# Antibody variants against Enterocin A Immunity

The target is Enterocin A Immunity, from Enterococcaceae: MKDIKILKTQYQILLDNLIHYGDKSNIPQIQTIKYILNLLDSNPDMTQIKTMNESLYPPRGGLGEFYVWDDDYDKRIDLNEPIDKAKSITWEILMKD

The starting antibody Fv, with heavy and light chains each numbered sequentially: VH: QVQLQQPGAELVKPGASVKLSCKASGYISPKDSIHWVKQRPGRGLEWIGRIAFDGLNRKYNEKFKSKATLTVDKPSSTAYMQLSSLTSEDSAVYYCARDGSGKIPAMGYWGQGTTLTVSS VL: QAVVTQESALTTSPGETVTLTCRSSTGAITSSSNLNWVQEKPDHLFTGLIGGISNRLPGVPARFSGSLIGDKAALTITGAQTEDEAIYFCALEIYGHWVFGGGTKLTVL

Here is the predicted structure of the unmutated complex.
Amino acid sequence: MKDIKILKTQYQILLDNLIHYGDKSNIPQIQTIKYILNLLDSNPDMTQIKTMNESLYPPRGGLGEFYVWDDDYDKRIDLNEPIDKAKSITWEILMKD
Amino acid sequence: QVQLQQPGAELVKPGASVKLSCKASGYISPKDSIHWVKQRPGRGLEWIGRIAFDGLNRKYNEKFKSKATLTVDKPSSTAYMQLSSLTSEDSAVYYCARDGSGKIPAMGYWGQGTTLTVSS
Amino acid sequence: QAVVTQESALTTSPGETVTLTCRSSTGAITSSSNLNWVQEKPDHLFTGLIGGISNRLPGVPARFSGSLIGDKAALTITGAQTEDEAIYFCALEIYGHWVFGGGTKLTVL
């Protein structure tokens, strides 16, 4: 489906940025996203994927606090724009009813 | 025009928890953030943290990371800050402030503040 | 531990131009810094004035302007009015956290 292809693309963007910019506190999110990507390559249970996506955003830590810092505000926006888009696109697809 | 509505006062006992609310009205982008700021007399302003209205981005000042928990209720356009294990040091005025996602990168609109009194 | 420093008090008169400054202990404030100017009037009435270095927020009078002076940020009030008597805070995003200055009390006599 078109949504599965979009989800795979956006989770790969998140994964690549977590691997490149993240730290040890992001290992659980990296593992969860790798598992989501593996499920999307097969016959995915979208309810399971929705639950796993929600677990990426605890009140403390998780993807919600993942942010690439740069002292230059313009560079910081550019670095974070694809991350913020990927968070929003994956959330919108999985939380739509 | 944006307005942020906060309760005027809260009176709580030491050791308890409290959940302070900040209800936004007017146009609200899901990417707009609510900042929380503490003011004690003679001690200036301390930034506590921020949370986006879509709940997908948040940041805490490390000083407050074990004290404050930020959440949002998207349907009601209400942000919450829960303060735990209250002591007299938590007595202060707490403001919420809105940071827009457009060409306004600033804490432009502020609530009137909630005066929290922690009294034994 | 970053410190943002402002003048504690300034006095001006109606019609005069006054400049408030904001300095960071961590280095120069630049055009790429994320900085806010905020006004506090009596009874805890806070209003944002300037975002970034020079971006006047909607509804803020044109007499308020933001700029850089050397390694500091500046808020200039051109033609001060009696209602501009207030406390002015700068806030700077440093290492992912916002840090407020101590505030400048502006008196307009």
């Amino acid at each position: 489906m078109k949504d599965i292809k979009i989800l795979k693309t956006q989770y790969q963007i998140l994964l690549d940025n977590l691997i490149h910019y993240g730290d040890k506190s992001n290992i659980p999110q990296i593992q969860t996203i790798k598992y989501i990507l593996n499920l999307l390559d097969s016959n995915p249970d979208m309810t399971q994927i929705k639950t796993m996506n929600e677990s990426l955003y605890p009140p403390r830590g998780g993807l919600g606090e993942f942010y690439v810092w740069d002292d230059d505000y313009d560079k910081r926006i550019d670095l974070n724009e694809p991350i913020d888009k990927a968070k929003s696109i994956t959330w919108e697809i999985l939380m739509k009813d | 025009q944006v307005q942020l509505q906060q309760p005027g006062a809260e009176l709580v006992k030491p050791g308890a928890s409290v959940k302070l609310s900040c209800k936004a009205s007017g146009y609200i982008s899901p990417k707009d953030s609510i900042h929380w700021v503490k003011q004690r007399p003679g001690r200036g302003l301390e930034w506590i943290g921020r949370i986006a209205f879509d709940g997908l981005n948040r940041k805490y000042n490390e000083k407050f990371k074990s004290k404050a928990t930020l959440t949002v209720d998207k349907p009601s356009s209400t942000a919450y800050m829960q303060l735990s294990s209250l002591t007299s040091e938590d007595s202060a005025v707490y403001y919420c402030a809105r940071d827009g996602s457009g060409k306004i990168p600033a804490m432009g609109y502020w609530g009137q503040g909630t005066t929290l009194t922690v009294s034994s | 531990q970053a410190v943002v420093t402002q003048e504690s008090a300034l006095t001006t008169s109606p019609g005069e131009t006054v400049t408030l400054t904001c300095r960071s202990s961590t280095g120069a404030i630049t055009s790429s810094s994320n900085l806010n100017w905020v006004q506090e009037k009596p009874d805890h009435l806070f209003t944002g004035l300037i975002g970034g270095i020079s971006n006047r927020l909607p509804g803020v009078p044109a007499r308020f302007s933001g700029s850089l002076i050397g390694d500091k940020a500046a808020l200039t009030i051109t033609g001060a009015q009696t209602e501009d008597e207030a406390i002015y805070f700068c806030a700077l995003e440093i290492y992912g956290h916002w840090v407020f200055g101590g505030g400048t009390k502006l008196t307009v006599l």

Nothing here was measured; all structures and binding effects are computational predictions.

Mutant 1. With heavy Asp54→Asn, the complex was predicted to stay about as stable as before. Both side chains only grazed target Ser88, so the negative charge at this CDR-H2 position seemed dispensable. The starting design remained the template.

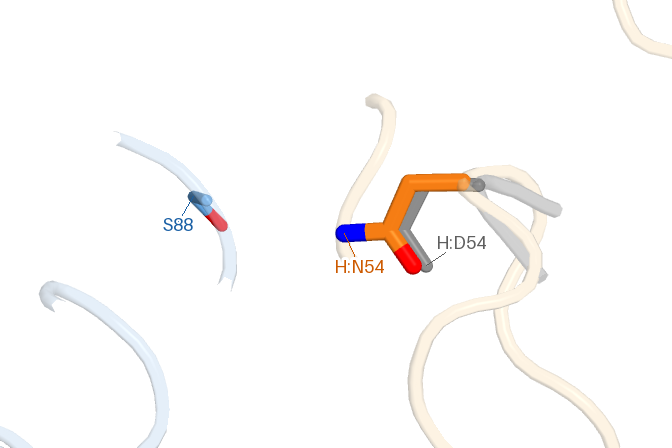
Heavy Asp54→Asn beside target Ser88, with the old side chain in gray, the new one in orange and the target in blue. Here and below, any dashes link polar atoms that lie close in one sampled model; the discussion ignores those that don't recur across predictions.

Mutant 2. For the light Glu93→Phe variant, predicted affinity declined sharply. In CDR-L3, the glutamate had rested against target Trp69 and formed a salt bridge with target Arg76. Phenylalanine cannot supply that charge pairing, and the mutant could not be placed reliably on the target.

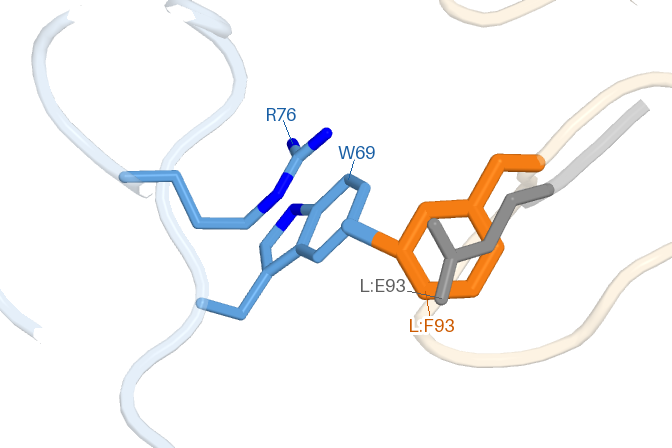
Light Glu93→Phe with target Trp69 and Arg76.

Mutant 3. Were the binder to take on heavy Leu56→Ile, the modelled result would be a large loss of binding. This CDR-H2 leucine nestled against target Tyr57, Lys87 and Trp91, whereas isoleucine gave no trustworthy complex. The two are equally large and similarly greasy, so branching nearer the backbone probably spoiled the fit.

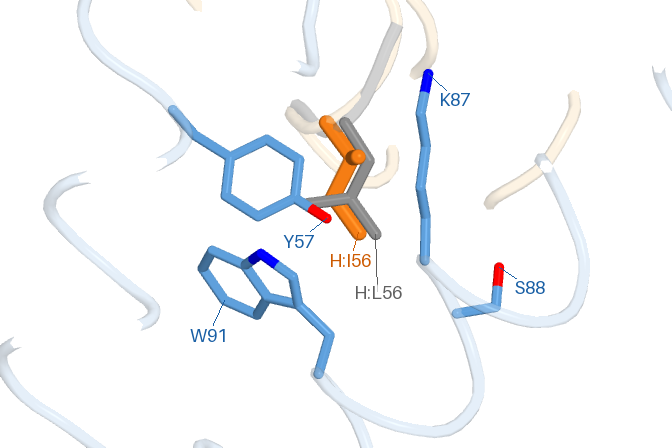
Heavy Leu56→Ile among target Tyr57, Lys87, Ser88 and Trp91.

Mutant 4. Heavy Arg58→Val was evaluated next, and came out as a far looser predicted binder than the template. The CDR-H2 arginine had lain against target Pro59 and hydrogen-bonded to its backbone, while its own backbone paired with target Gly64. Valine, short and unable to form a side-chain hydrogen bond, left the binding orientation uncertain.

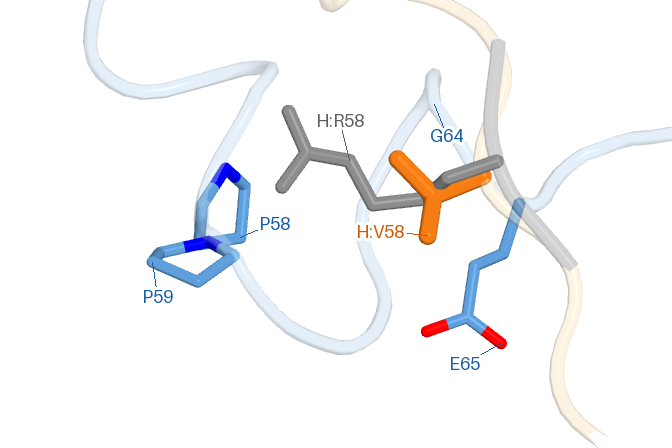
Heavy Arg58→Val laid onto the template's pose, near target Pro58, Pro59, Gly64 and Glu65.

Mutant 5. The binder was modified through heavy Arg58→Leu, and its computed affinity fell steeply. Leucine reaches farther than valine, yet again no convincing complex emerged. The position appeared to need a long side chain able to donate a hydrogen bond to the target's loop.

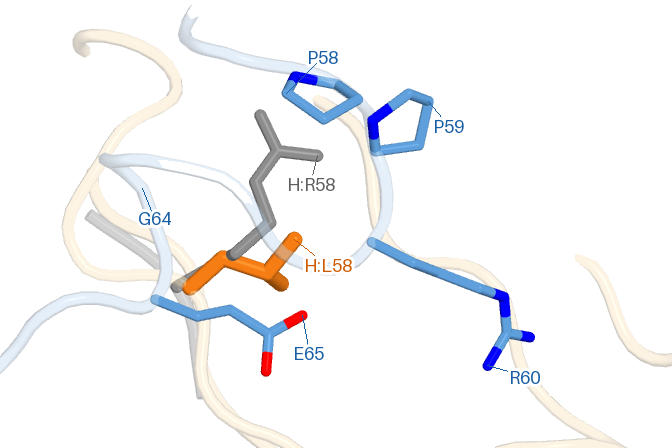
Heavy Arg58→Leu laid onto the template's pose, beside the target loop from Pro58 to Glu65.

Mutant 6. Predicted affinity after heavy Arg50→Leu stood far below the template's. The CDR-H2 arginine had only brushed target Tyr67, and leucine made no lasting contact. Yet the antibody shifted, losing the salt bridge from heavy Lys65 to target Glu65 and the backbone hydrogen bond from light Ser32 to target Tyr73. Arg50 may have helped hold the binding loops in place.

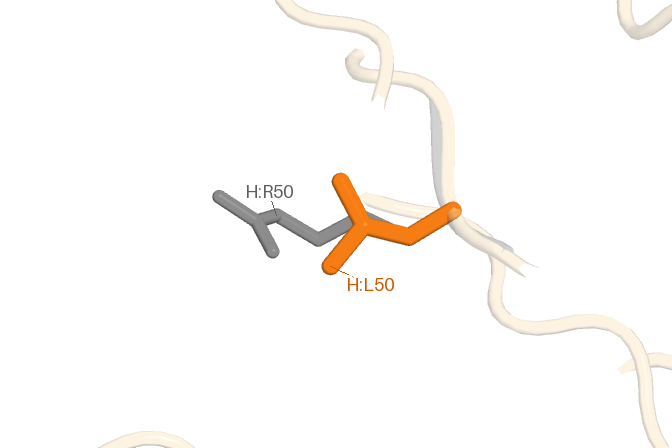
Heavy Arg50→Leu, with the template overlaid on the mutant's pose and no target residue close enough to draw.

Mutant 7. Owing to light Glu93→Leu, the modelled complex weakened greatly. Leucine kept the packing on target Trp69 but gave up the salt bridge. Light Asn34 gained a hydrogen bond to target Arg76, while light Ser32 lost its contacts with target Asp72 and Tyr73. Hydrophobic contact apparently could not replace the charge pair.

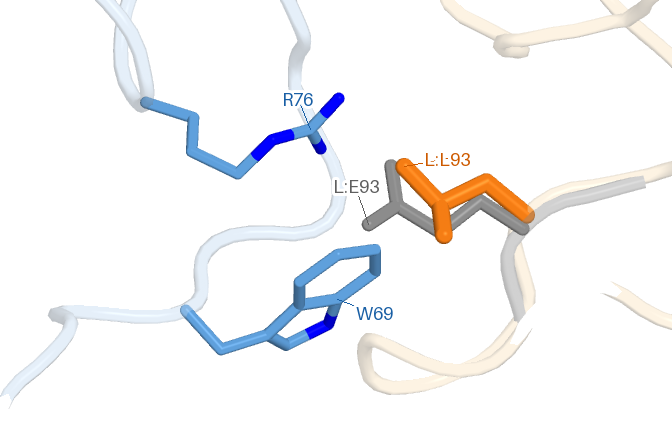
Light Glu93→Leu with target Trp69 and Arg76.

Mutant 8. For the light Glu93→Gln variant, computed affinity dropped a long way, and no dependable binding mode was found. Glutamine has nearly the shape of glutamate and can still hydrogen-bond, making this the cleanest sign that the negative charge opposite target Arg76 mattered.

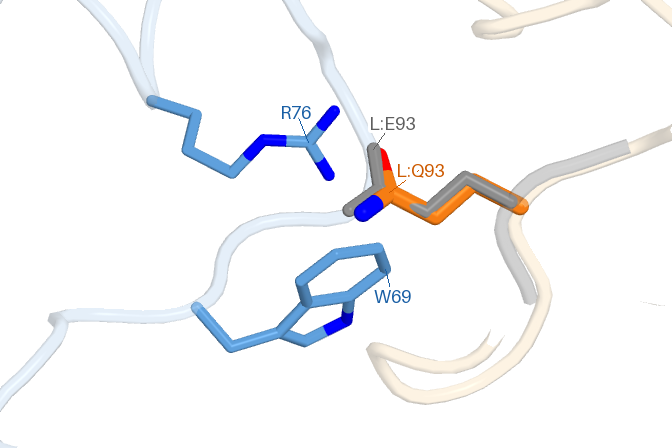
Light Glu93→Gln laid onto the template's pose, near target Trp69 and Arg76.

Mutant 9. Giving the binder light Glu93→Asn brought a severe loss of predicted binding. The antibody settled in a different orientation, with the asparagine making no consistent target contact. Shorter and neutral, it preserved neither the packing on target Trp69 nor the bridge to target Arg76.

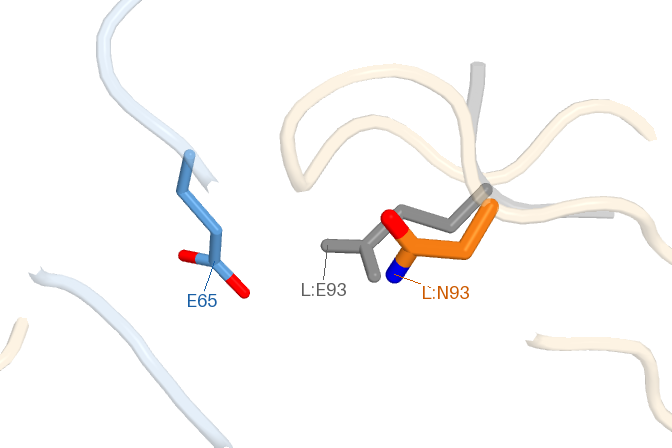
Light Glu93→Asn near target Glu65, with the template overlaid on the mutant's pose.

Mutant 10. The swap under evaluation was light Glu93→Trp, and the resulting binder was predicted to be much looser than the template. An indole might in principle stack with target Trp69 or Arg76, but the model offered no credible placement. Like the other neutral replacements, it lacked the charge for a salt bridge.

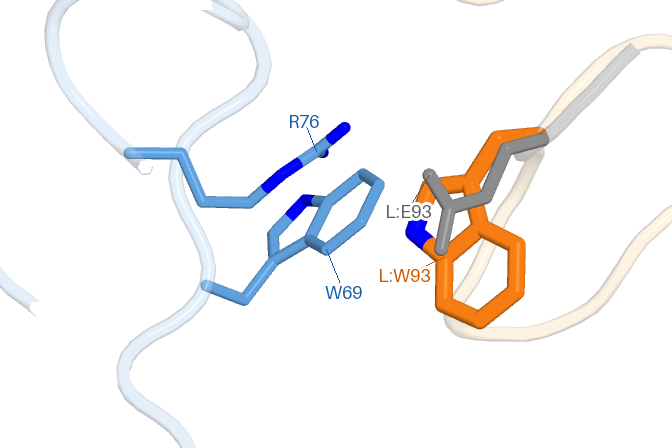
Light Glu93→Trp laid onto the template's pose, near target Trp69 and Arg76.

Mutant 11. Through heavy Asp99→Tyr, the binder's predicted affinity rose. The CDR-H3 aspartate had made no stable target contact, and tyrosine just reached target Tyr73. So light a touch hardly explains the gain, though removing a charge or filling space near the interface may have helped. This mutant became the template.

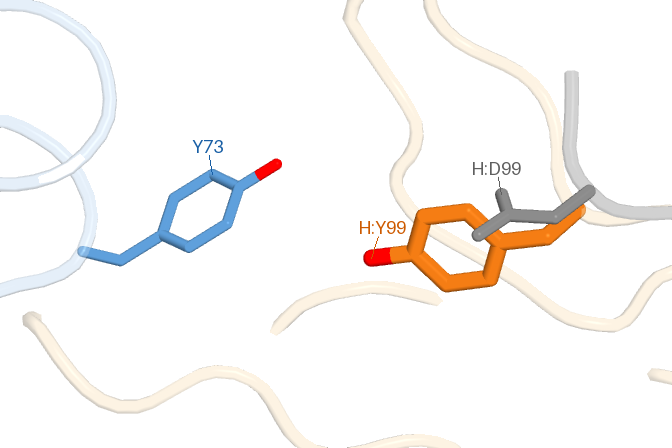
Heavy Asp99→Tyr near target Tyr73.

Mutant 12. Modelled affinity after heavy Asn57→Phe stood below the new template's. The CDR-H2 asparagine had hydrogen-bonded to target Lys87, whereas phenylalanine leaned on target Tyr67 instead. The aromatic contact seemed not to repay the lost polar one.

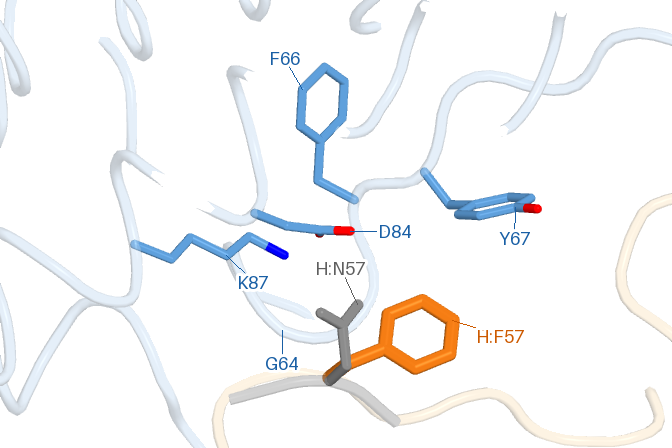
Heavy Asn57→Phe among target Gly64, Phe66, Tyr67, Asp84 and Lys87.

Mutant 13. With light Ser32→Gly, the computed complex held together about as well as before. In the template, this CDR-L1 serine touched and hydrogen-bonded to target Asp72. Glycine lost both contacts but retained the backbone hydrogen bond with target Tyr73, suggesting that the main chain did the important work. The template kept its serine.

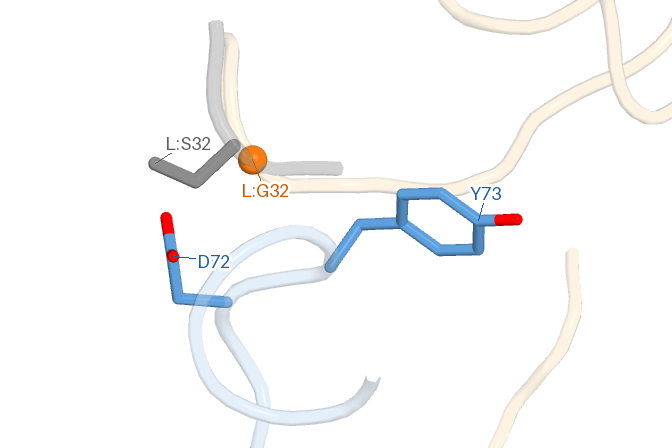
Light Ser32→Gly with target Asp72 and Tyr73.

Mutant 14. For the light Asn34→Ile variant, predicted affinity declined heavily. Both residues packed against target Tyr73, so the damage seemed to lie around them: light Ser32 lost its packing on target Asp72 and its backbone bond to Tyr73, and light Glu93 came away from target Trp69. The branched, nonpolar side chain may have disturbed how CDR-L1 and its neighbor sat.

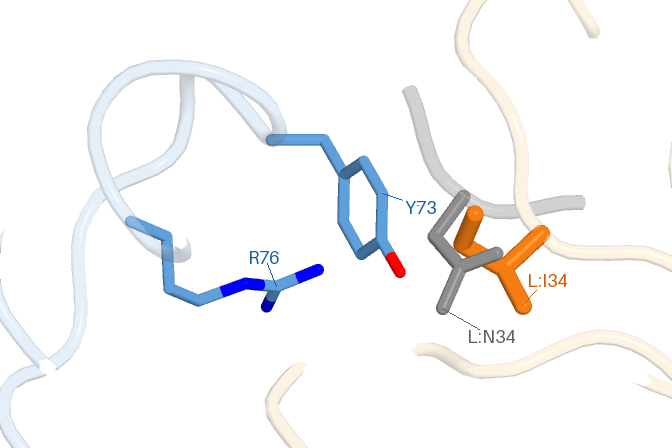
Light Asn34→Ile with target Tyr73 and Arg76.

Mutant 15. Were the binder to carry heavy Asp54→Leu, the expected result would be a major loss of binding. Leucine pressed more closely on target Ser88 than aspartate had, but the hydrogen bond from heavy Lys31 to that serine disappeared. Since asparagine had been tolerated, the site seemed to prefer a small polar residue, charged or not.

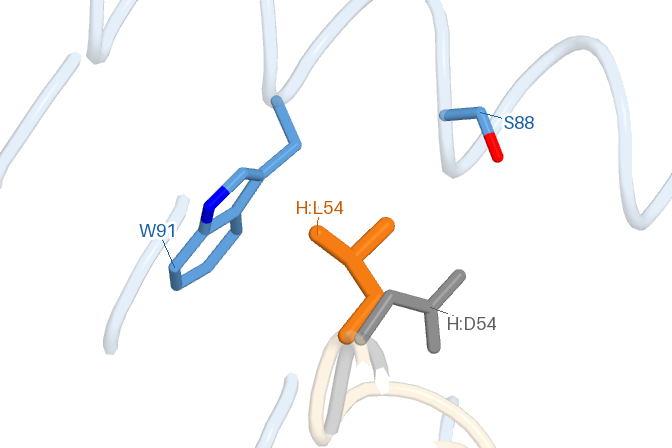
Heavy Asp54→Leu with target Ser88 and Trp91.

Mutant 16. Evaluating heavy Asn57→Ile gave a far looser predicted binder than the template. The hydrogen bond to target Lys87 gave way to glancing contacts with target Gly64, Asp84 and Lys87, and neighboring heavy Arg58 lost its bond to the backbone of target Pro59. That extra loss may explain why isoleucine cost more than phenylalanine.

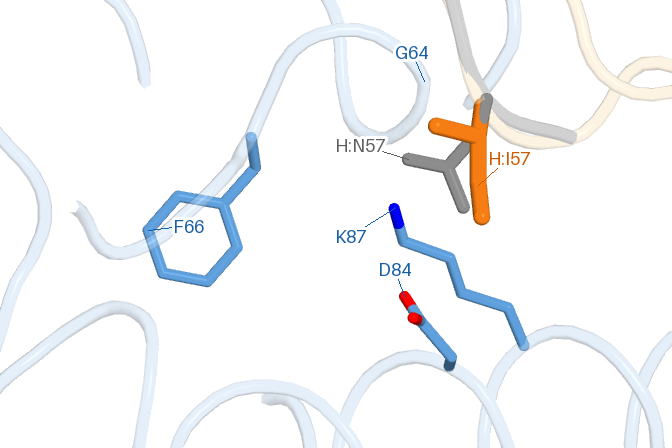
Heavy Asn57→Ile among target Gly64, Phe66, Asp84 and Lys87.

Mutant 17. The binder was altered through light Gly96→Ala, and its computed affinity rose. Glycine had skimmed target Trp69, while alanine also came just within reach of target Tyr67. The added methyl group may have filled a small gap beside these rings or stiffened CDR-L3. The swap joined heavy Tyr99 in the template.

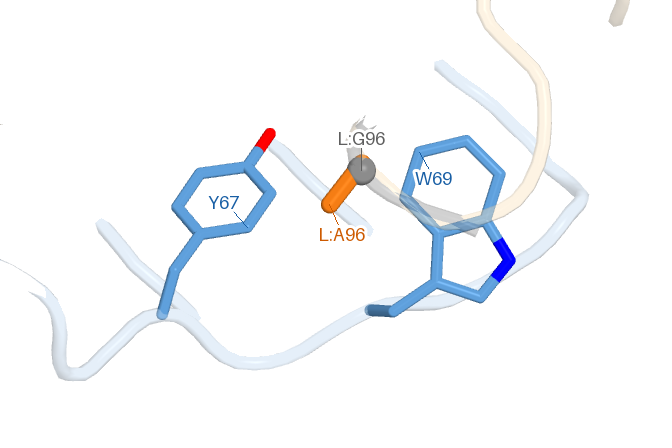
Light Gly96→Ala with target Tyr67 and Trp69.

Mutant 18. Predicted affinity after heavy Arg58→Tyr stood above the template's. Tyrosine kept the backbone pairing with target Gly64, hydrogen-bonded to the backbone of target Pro58 instead of Pro59, and packed against target Arg60, Gly64 and Glu65. Heavy Tyr60 also gained a backbone hydrogen bond to target Glu65. Unlike valine and leucine, tyrosine offered both reach and a donor, so arginine's charge appeared unnecessary. The swap was kept.

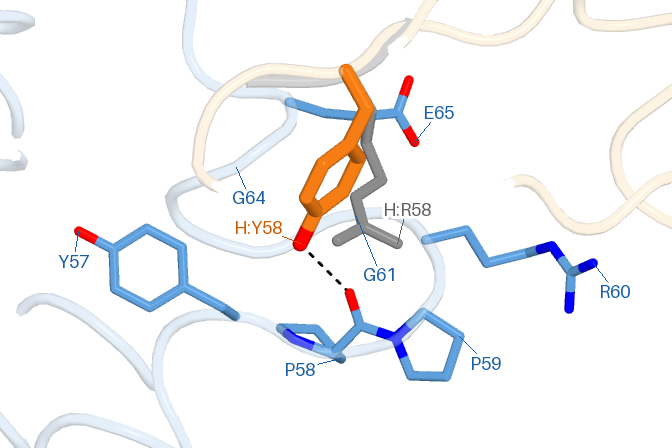
Heavy Arg58→Tyr with target Tyr57, Pro58, Pro59, Arg60, Gly61, Gly64 and Glu65.

The best design combined heavy Arg58→Tyr + heavy Asp99→Tyr + light Gly96→Ala. It had a confidently modelled interface and was predicted to bind far better than the starting antibody.

Its sequence: VH: QVQLQQPGAELVKPGASVKLSCKASGYISPKDSIHWVKQRPGRGLEWIGRIAFDGLNYKYNEKFKSKATLTVDKPSSTAYMQLSSLTSEDSAVYYCARYGSGKIPAMGYWGQGTTLTVSS VL: QAVVTQESALTTSPGETVTLTCRSSTGAITSSSNLNWVQEKPDHLFTGLIGGISNRLPGVPARFSGSLIGDKAALTITGAQTEDEAIYFCALEIYAHWVFGGGTKLTVL

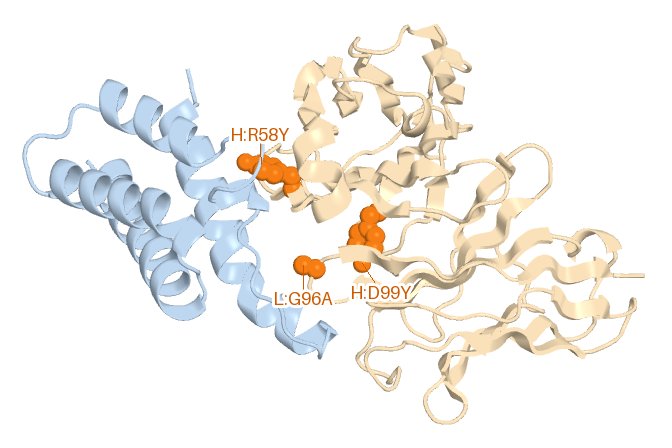
The whole final complex, with the target in pale blue, the binder in pale orange and the changed side chains as orange spheres.

On the heavy chain, the predictions favored a CDR-H2 closely matched to the target. Position 56 preferred leucine against target Tyr57, Lys87 and Trp91, and position 57 a polar partner for Lys87. Position 58 did best with a long hydrogen-bond donor, especially tyrosine, along the target's Pro58 to Glu65 stretch. Heavy Lys59 and framework residues Tyr60, Lys65, Ala68 and Thr69 also gripped that stretch, while heavy Lys31 bonded to target Ser88, though none of these was varied. Away from the main contacts, the models favored arginine at heavy 50, a small polar residue at heavy 54 and tyrosine at heavy 99.

On the light chain, the predictions favored negatively charged Glu93 facing target Arg76 and Trp69, Asn34 against target Tyr73, the backbone bond from position 32 to that tyrosine, and a small Ala96 beside target Tyr67. The changes to avoid were neutralizing light Glu93, altering the branching of heavy Leu56, and putting aliphatic side chains in place of the polar ones at heavy 50, 54, 57 and 58 or light 34.